Client: Here is the target, a HEPN domain-containing protein from Candidatus Gottesmanbacteria: MKPHDDIRPTAAHRWIEKAQRHYATAMLNHHHGGYRDTTCYFAHQTVEIGLKGFLVAKDIRFPRVHVLPQLLTLCVRADDDFRQFGDGCVALNRYYIEEKYPLDTPVDHTEQDVEEALKISGEILDFIKKKLSP

The starting design is an 81-residue minibinder: NEEKKEEVKKLIKLIIKLLKEAIEKFKKNGKSINIIKFLYQYAEAIYKKANKGPSPEELEEVKDLAEDFIDILIGILELAK

Modelled complex:
């Protein structure tokens, strides 16, 4: 395959590809008994990158932020169906904050926490991919 | 340094206002206790760091944390419209 023949992907497609790679990494880490906090962080990153990809696809500017509720608000303005992910984005944002700001971090993630993070992030990524499908 | 302390106090006052509104929205909608616990833990961490007599560098970190938390709370309120 020639790299030039794949040049037709939009900028949004490149963002979604990156989000998918983060999700795949989270799943691989979880499947092989990796650290739970790392898996949850990659789940957050999947959603951050995916939401930004949607905004790129809609030609909507967004601030340089890692705050999922704020990014989701912009997506909701373009497509109200995104409103369903509000609670999930707030929950996932916890893992970004815990990673960046070690504020007496309560790092007692359960197996259920990890499974929920993977479920939420996977659902959001799949939803975005469907919205951007021809 | 006294000027930056005053800025952080203003941010904490804004956090308290927005936090009350966000928690009311979650309680009204019967939302997860874990999210409410996270919001309180975040607010408590900011308050403790602001009141430990922080260095100028630590005070700047508290300011950044407070601003990030304000953005989270605003996002929650906007989604609740």
């Amino acid at each position: 395959m020639k790299p030039h023949d794949d040049i037709r992907p939009t900028a949004a497609h490149r963002w979604i590809e990156k989000a998918q790679r983060h999700y795949a990494t989270a799943m691989l880490n979880h499947h092989h008994g990796g650290y739970r906090d790392t898996t949850c962080y990659f789940a957050h990153q999947t959603v951050e990158i995916g939401l930004k990809g949607f905004l790129v696809a809609k030609d909507i500017r967004f601030p340089r932020v890692h705050v999922l509720p704020q990014l989701l608000t912009l997506c909701v303005r373009a497509d109200d169906d995104f409103r369903q992910f509000g609670d999930g984005c707030v929950a996932l944002n916890r893992y970004y904050i815990e990673e960046k700001y070690p504020l007496d971090t309560p790092v007692d993630h359960t197996e259920q926490d990890v499974e929920e993070a993977l479920k939420i992030s996977g659902e959001i990524l799949d939803f975005i991919k469907k919205k951007l499908s021809p | 340094n006294e000027e930056k302390k005053e800025e952080v106090k203003k941010l904490i006052k804004l956090i308290i206002k927005l936090l009350k509104e966000a928690i009311e929205k979650f309680k009204k909608n019967g939302k997860s206790i874990n999210i409410i616990k996270f919001l309180y833990q975040y607010a408590e961490a900011i308050y403790k760091k602001a009141n430990k007599g922080p260095s100028p560098e630590e005070l700047e970190e508290v300011k950044d944390l407070a601003e990030d938390f304000i953005d989270i709370l605003i996002g929650i309120l906007e989604l609740a419209k």

How does it sit?

Consultant: All structures and binding effects here are computed, not measured. Binder helix 2 lays Ile35, Phe38, Tyr42 and Ala45 against target Val90, Arg94, Ile97 and Leu103, respectively. Helix 3 runs from target Tyr101 past Val67 and Pro69 to Arg77 and Arg83. In a binder loop, Lys31 pairs with target Asp87.

Client: The first trial combines F26Y and L79A. Binder Phe26, on helix 1, grazes target Asp87. Binder Leu79 rests against target Pro69 and Leu72, with a backbone hydrogen bond to Arg83.

Consultant: Predicted binding is weaker, so the starting design remains the current lead. No reliable pose emerges, leaving no contacts to explain why.

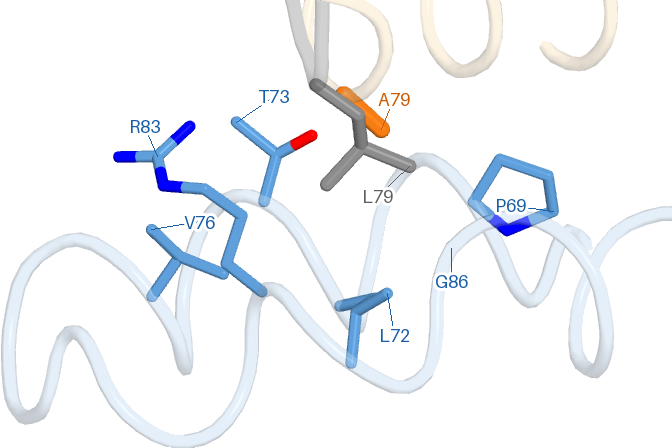
L79A near target Pro69, Leu72 and Arg83, with the old side chain gray, the new one orange and target residues blue. These views use one predicted model apiece and draw its polar contacts as dashes; the description keeps to bonds found in a majority of the models.

Client: What about A45Q? Binder Ala45 touches target Leu103.

Consultant: This mutation is predicted to improve binding and is carried forward. Gln45 keeps that contact and hydrogen-bonds to the backbone of target Pro102 and Asp104. Its longer, polar side chain probably satisfies loop backbone groups that a methyl cannot.

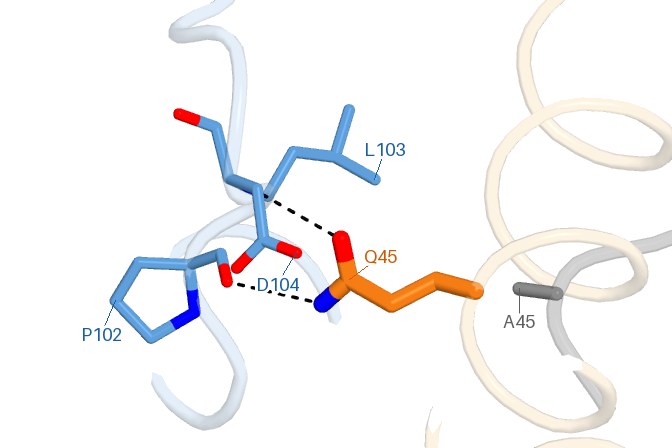
A45Q beside target Pro102, Leu103 and Asp104.

Client: And Y42F? In the current lead, Tyr42 contacts target Ile97, Glu98, Tyr101 and Leu103, and hydrogen-bonds to the Tyr101 backbone.

Consultant: It is computed to be unfavorable and is dropped. Phe42 retains only Ile97, and binder Gln45 loses its bond to target Pro102. The missing hydroxyl likely anchors the ring to this loop.

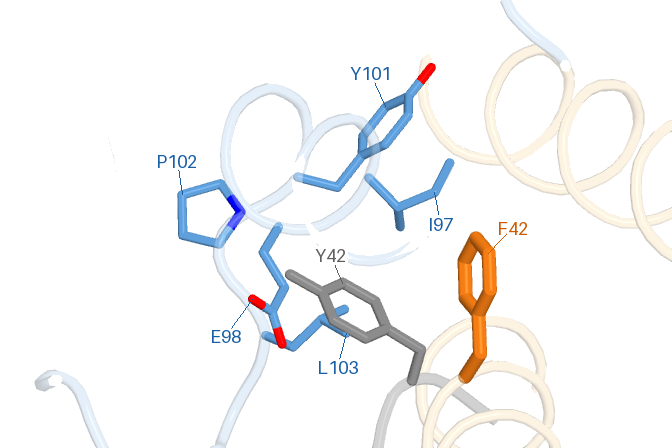
Y42F among target Ile97, Glu98, Tyr101 and Leu103.

Client: Next come D71L and I72Q on helix 3. Asp71 touches target Val67, and Ile72 meets target Asn93 and Ile97.

Consultant: The pair is predicted to impair binding and is not kept. Leu71 still meets Val67, while Gln72 hydrogen-bonds to Asn93 but leaves Ile97. Binder Tyr42 also loses target Tyr101. The new polar contacts may not repay the lost packing.

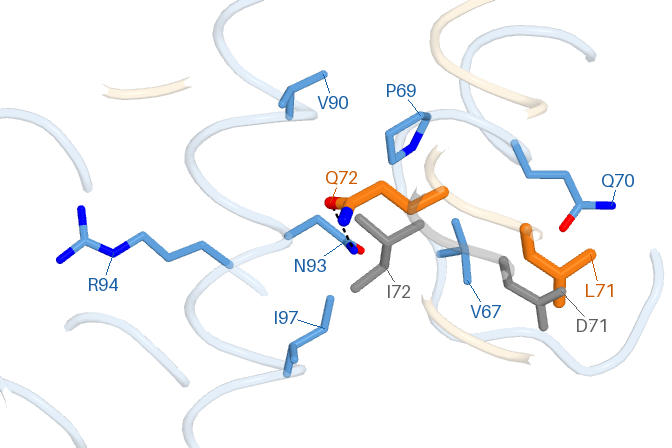
I72Q and D71L near target Val67, Asn93 and Ile97.

Client: How about K31M with F69K? Binder Lys31 forms a salt bridge with target Asp87, while binder Phe69, on helix 3, has no persistent target contact.

Consultant: Predicted binding is much weaker, and the current lead stands. The variant cannot be placed reliably. Lysine might disrupt the binder's own hydrophobic packing, but this trial does not separate the mutations.

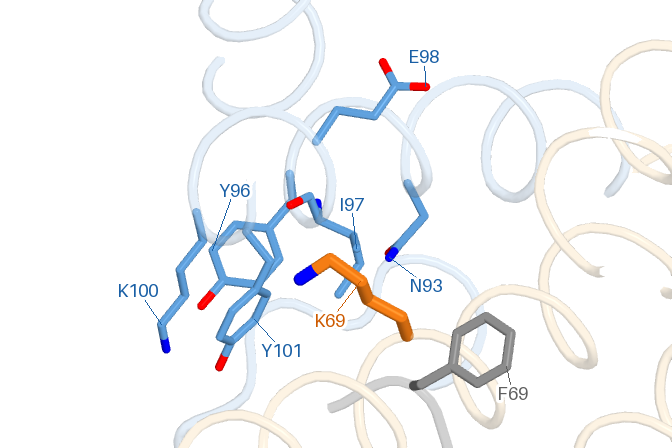
F69K overlaid on the earlier design's pose, near target Tyr96, Ile97 and Tyr101.

Client: Then K31R and I72V, changing the binder's partner for target Asp87 and its contact with target Asn93 and Ile97?

Consultant: Together they are predicted to be neutral, and neither is adopted. Arg31 touches Asp87 without a salt bridge, and the shorter Val72 only skims target Val67, Pro69 and Asn93. Both positions seem to tolerate similar chemistry.

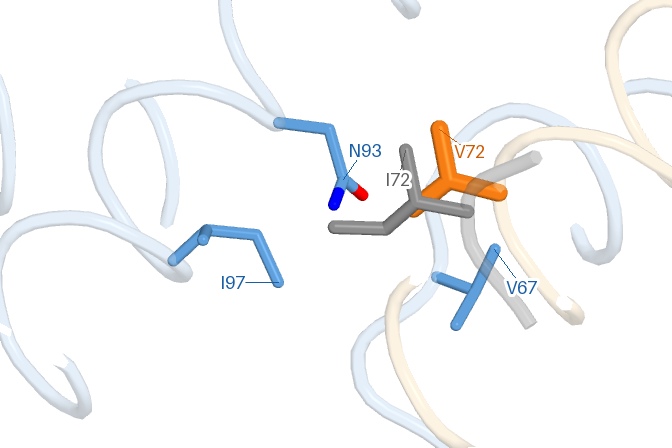
I72V near target Val67, Asn93 and Ile97.

Client: What of I35E with Q45E? Binder Ile35 covers target Val90 and Ala91, and Gln45 bonds to the target loop's backbone.

Consultant: They are predicted to diminish binding and are set aside. Glu35 hardly reaches its hydrophobic partners. Glu45 keeps target Leu103 but loses both backbone bonds and sits near negatively charged target Asp104. Poorer packing and repulsion could both contribute.

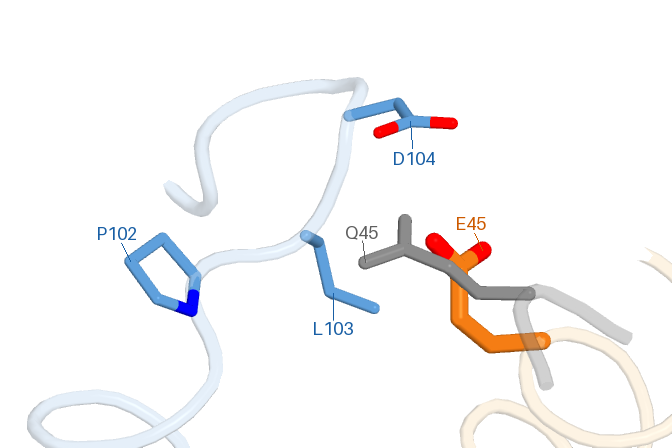
Q45E beside target Pro102, Leu103 and Asp104.

Client: And F26A with L65A? Binder Phe26 now contacts target Val90, and binder Leu65 leans on target Tyr101.

Consultant: This combination is computed to be unfavorable, so nothing changes. Ala26 loses steady contact. Ala65 still reaches Tyr101, but binder Asp64 loses its backbone hydrogen bond to that residue. Trimming two large side chains probably sacrifices useful hydrophobic surface.

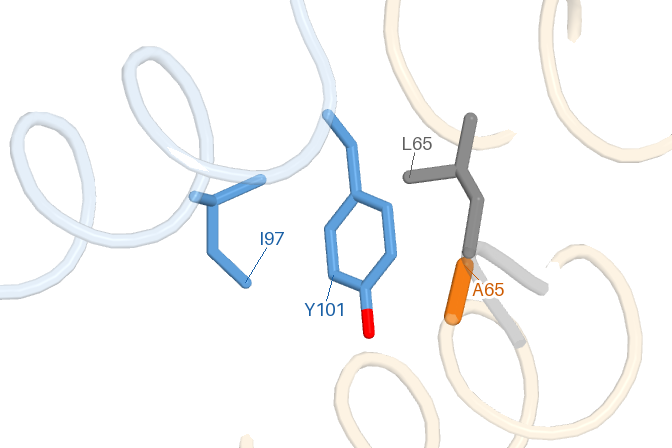
L65A near target Ile97 and Tyr101.

Client: The next trial has I35V and D71A. Binder Ile35 lies on target Val90 and Ala91, and binder Asp71 on target Val67.

Consultant: Predicted binding is about the same, and the current lead stays. Both smaller residues keep those contacts, suggesting that valine suffices at 35 and that the charge at 71 is dispensable.

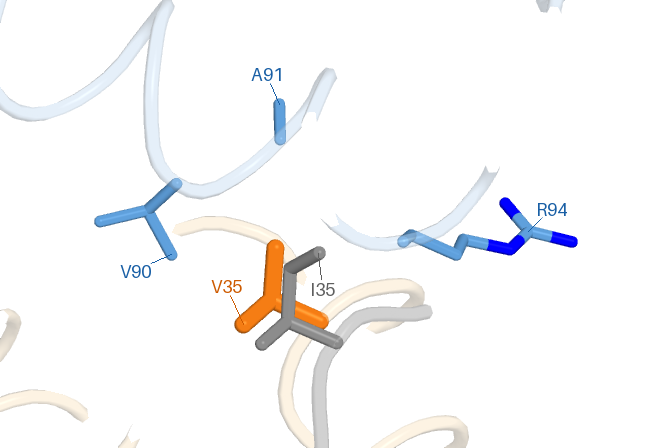
I35V against target Val90, Ala91 and Arg94.

Client: What about I35L, on that same patch, with D68E? Binder Asp68 forms a salt bridge with target Lys100 and both touches and hydrogen-bonds to Tyr101.

Consultant: The pair is predicted to be deleterious and is discarded. Leu35 trades target Val90 for Asp87. Glu68 keeps the salt bridge but loses Tyr101. Both swaps preserve chemical character, so branching or length likely matters.

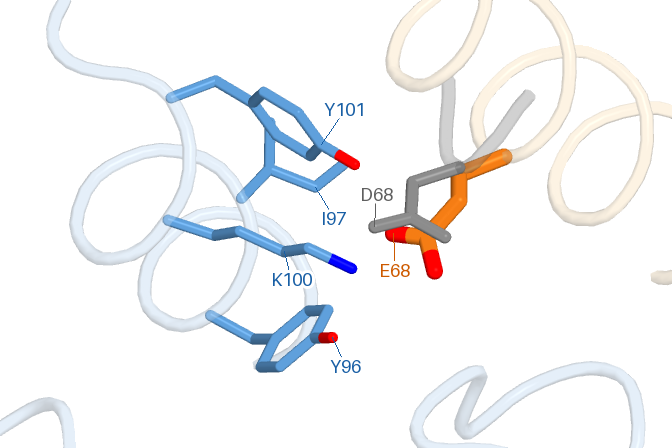
D68E near target Lys100 and Tyr101.

Client: And K31I alone, replacing the lysine paired with target Asp87?

Consultant: It is predicted to be neutral and is not retained. Ile31 merely brushes Asp87, so that salt bridge appears to contribute little.

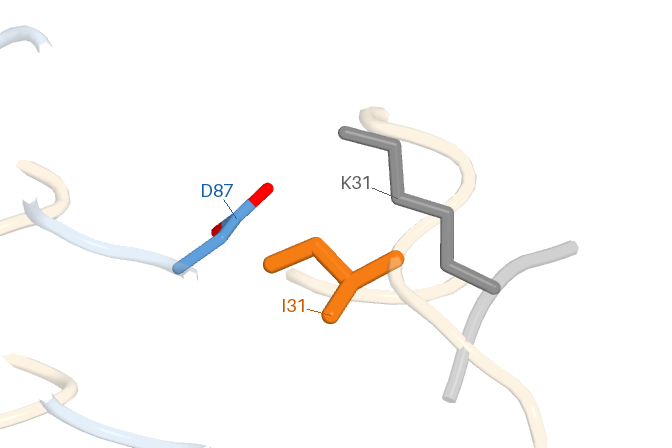
K31I beside target Asp87.

Client: How does F38K fare? Binder Phe38 lies against target Arg94 and Ile97.

Consultant: It is predicted to impair binding severely and is dropped. There is no dependable pose to inspect. Plausibly, lysine gives up the ring's broad packing surface while bringing positive charge near Arg94.

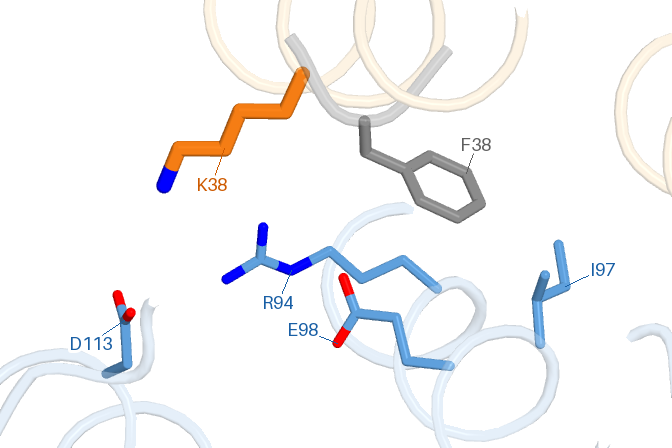
F38K near target Arg94, Ile97 and Glu98.

Client: Next is Y42F with L65G. Binder Tyr42 and Leu65 both contact target Tyr101, and Tyr42 also bonds to its backbone.

Consultant: Predicted binding is weaker, and the current lead holds. Phe42 contacts target Ile97, Tyr101 and Leu103 this time, but again lacks the hydrogen bond. Gly65 scarcely meets Tyr101 and may also loosen its own helix.

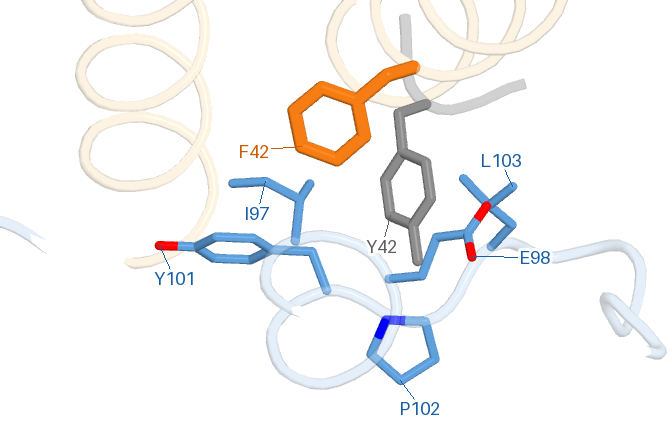
Y42F beside target Ile97, Tyr101 and Leu103.

Client: What about L65F with D71W? Binder Leu65 touches target Tyr101, and binder Asp71 touches target Val67.

Consultant: These are predicted to boost binding greatly, and both join the current lead. Phe65 spans target Ile97, Tyr101 and Leu103, while Trp71 settles on target Gln70. Binder Lys49 also gains a bond to the backbone of target Pro102. The larger rings probably bury more surface, though neither can be credited alone.

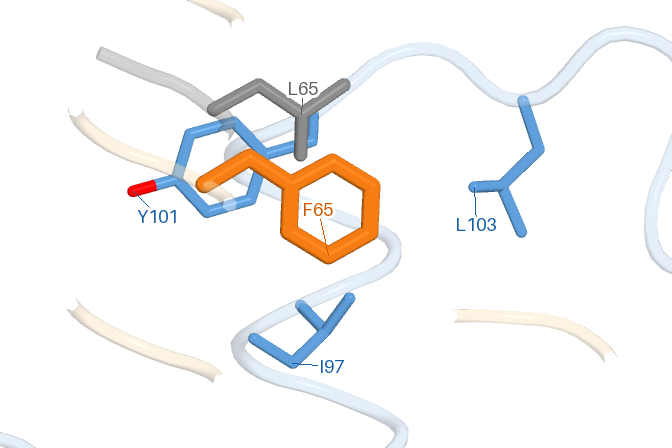
L65F among target Ile97, Tyr101 and Leu103.

Client: And E61T with G75A on helix 3? Glu61 only grazes target Tyr101, as Gly75 does target Pro69 and Thr73.

Consultant: The pair is predicted to be beneficial and is carried forward. Thr61 now rests on Tyr101 and Ala75 on Pro69, although binder Leu79 loses Pro69. Closer packing at either site, or alanine's preference for helices, could explain it.

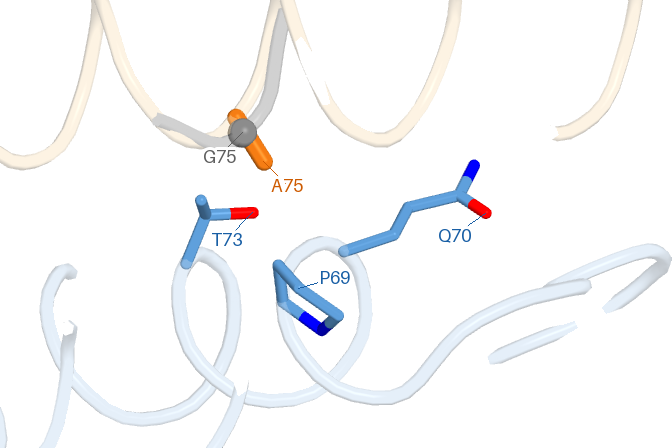
G75A near target Pro69, Gln70 and Thr73.

Client: Then D64L with E78G? Binder Asp64 meets target Tyr101 through packing and a backbone hydrogen bond. Binder Glu78 touches target Thr73, pairs with Arg77 and has a backbone bond to Arg83.

Consultant: That is computed to be strongly unfavorable and is not kept. Leu64 preserves the Tyr101 contacts, but Gly78 holds none of its partners, and binder Gln45 loses target Asp104. Removing Glu78 is a plausible cause, though D64L may contribute.

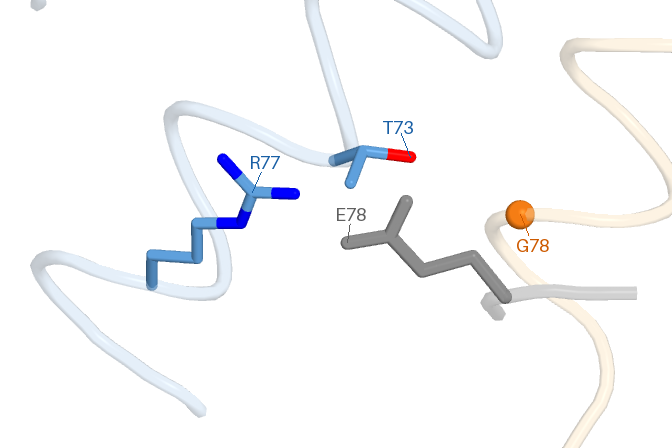
E78G beside target Thr73 and Arg77.

Client: How about S32A with D64I? Binder Ser32 sits in a loop without lasting target contact, and Asp64 engages target Tyr101 as before.

Consultant: Predicted binding is far weaker, so both are dropped. Without a trustworthy pose, contacts cannot explain it. Both trials with a hydrophobic residue at 64 fare poorly, hinting that aspartate suits it, but neither isolates that mutation.

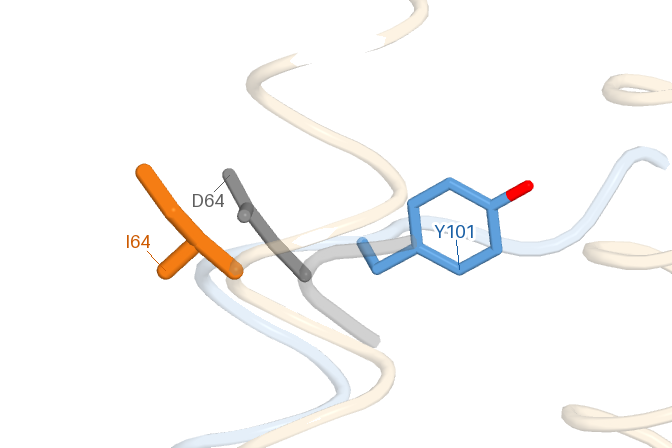
D64I beside target Tyr101.

Client: And K48R on helix 2? Lys48 forms a salt bridge with target Asp104.

Consultant: Predicted binding is essentially unchanged, and lysine stays. Arg48 makes the same bridge, so either positive side chain seems adequate.

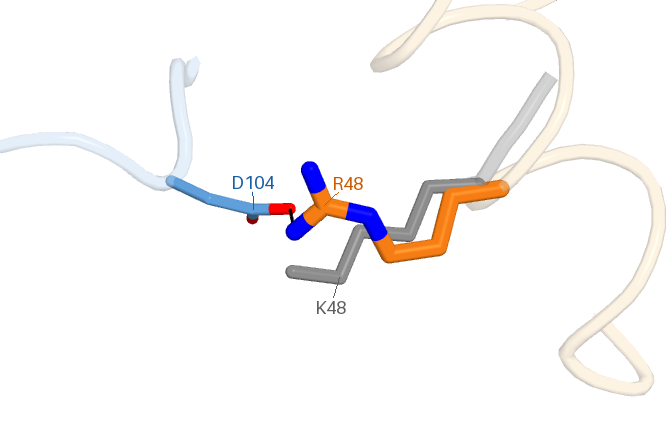
K48R beside target Asp104.

Client: Which design is best overall?

Consultant: The one carrying A45Q, E61T, L65F, D71W and G75A. Its predicted binding is much stronger than the starting design's, with a confidently modelled interface. Its sequence is: NEEKKEEVKKLIKLIIKLLKEAIEKFKKNGKSINIIKFLYQYAEQIYKKANKGPSPEELETVKDFAEDFIWILIAILELAK

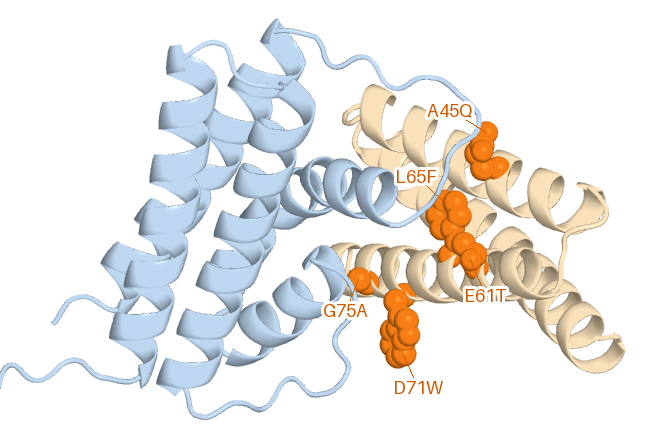
The whole final complex, with the target pale blue, the binder pale orange and side chains that differ from the start as orange spheres.

Client: So what does this target want from a binder?

Consultant: The predictions favor aromatic packing around target Arg94, Ile97, Tyr101 and Leu103, supplied by binder Phe38, Tyr42 and Phe65. They also favor hydrogen bonds to the target loop's backbone from binder Gln45 and, apparently, the Tyr42 hydroxyl. Single mutations support the choices at 38, 42 and 45. Nearby, lysine or arginine at 48 complements target Asp104.

Along helix 3, the evidence comes from paired mutations. It favors Thr61, Asp64, Phe65 and Asp68 around target Tyr101, Trp71 on target Gln70, a hydrophobic residue at 72 and Ala75 on target Pro69. At the helix's end, it favors Glu78 opposite target Arg77 and Leu79 against target Leu72. On helix 2, isoleucine or valine at 35 suits target Val90, while loop position 31 looks permissive.

The predictions argue against lysine at 38 and phenylalanine at 42. Less certainly, they also disfavor glutamate at 35, 45 or 68, hydrophobic residues at 64, lysine at 69, and cutting the side chains at 26, 65, 78 or 79 down to alanine or glycine.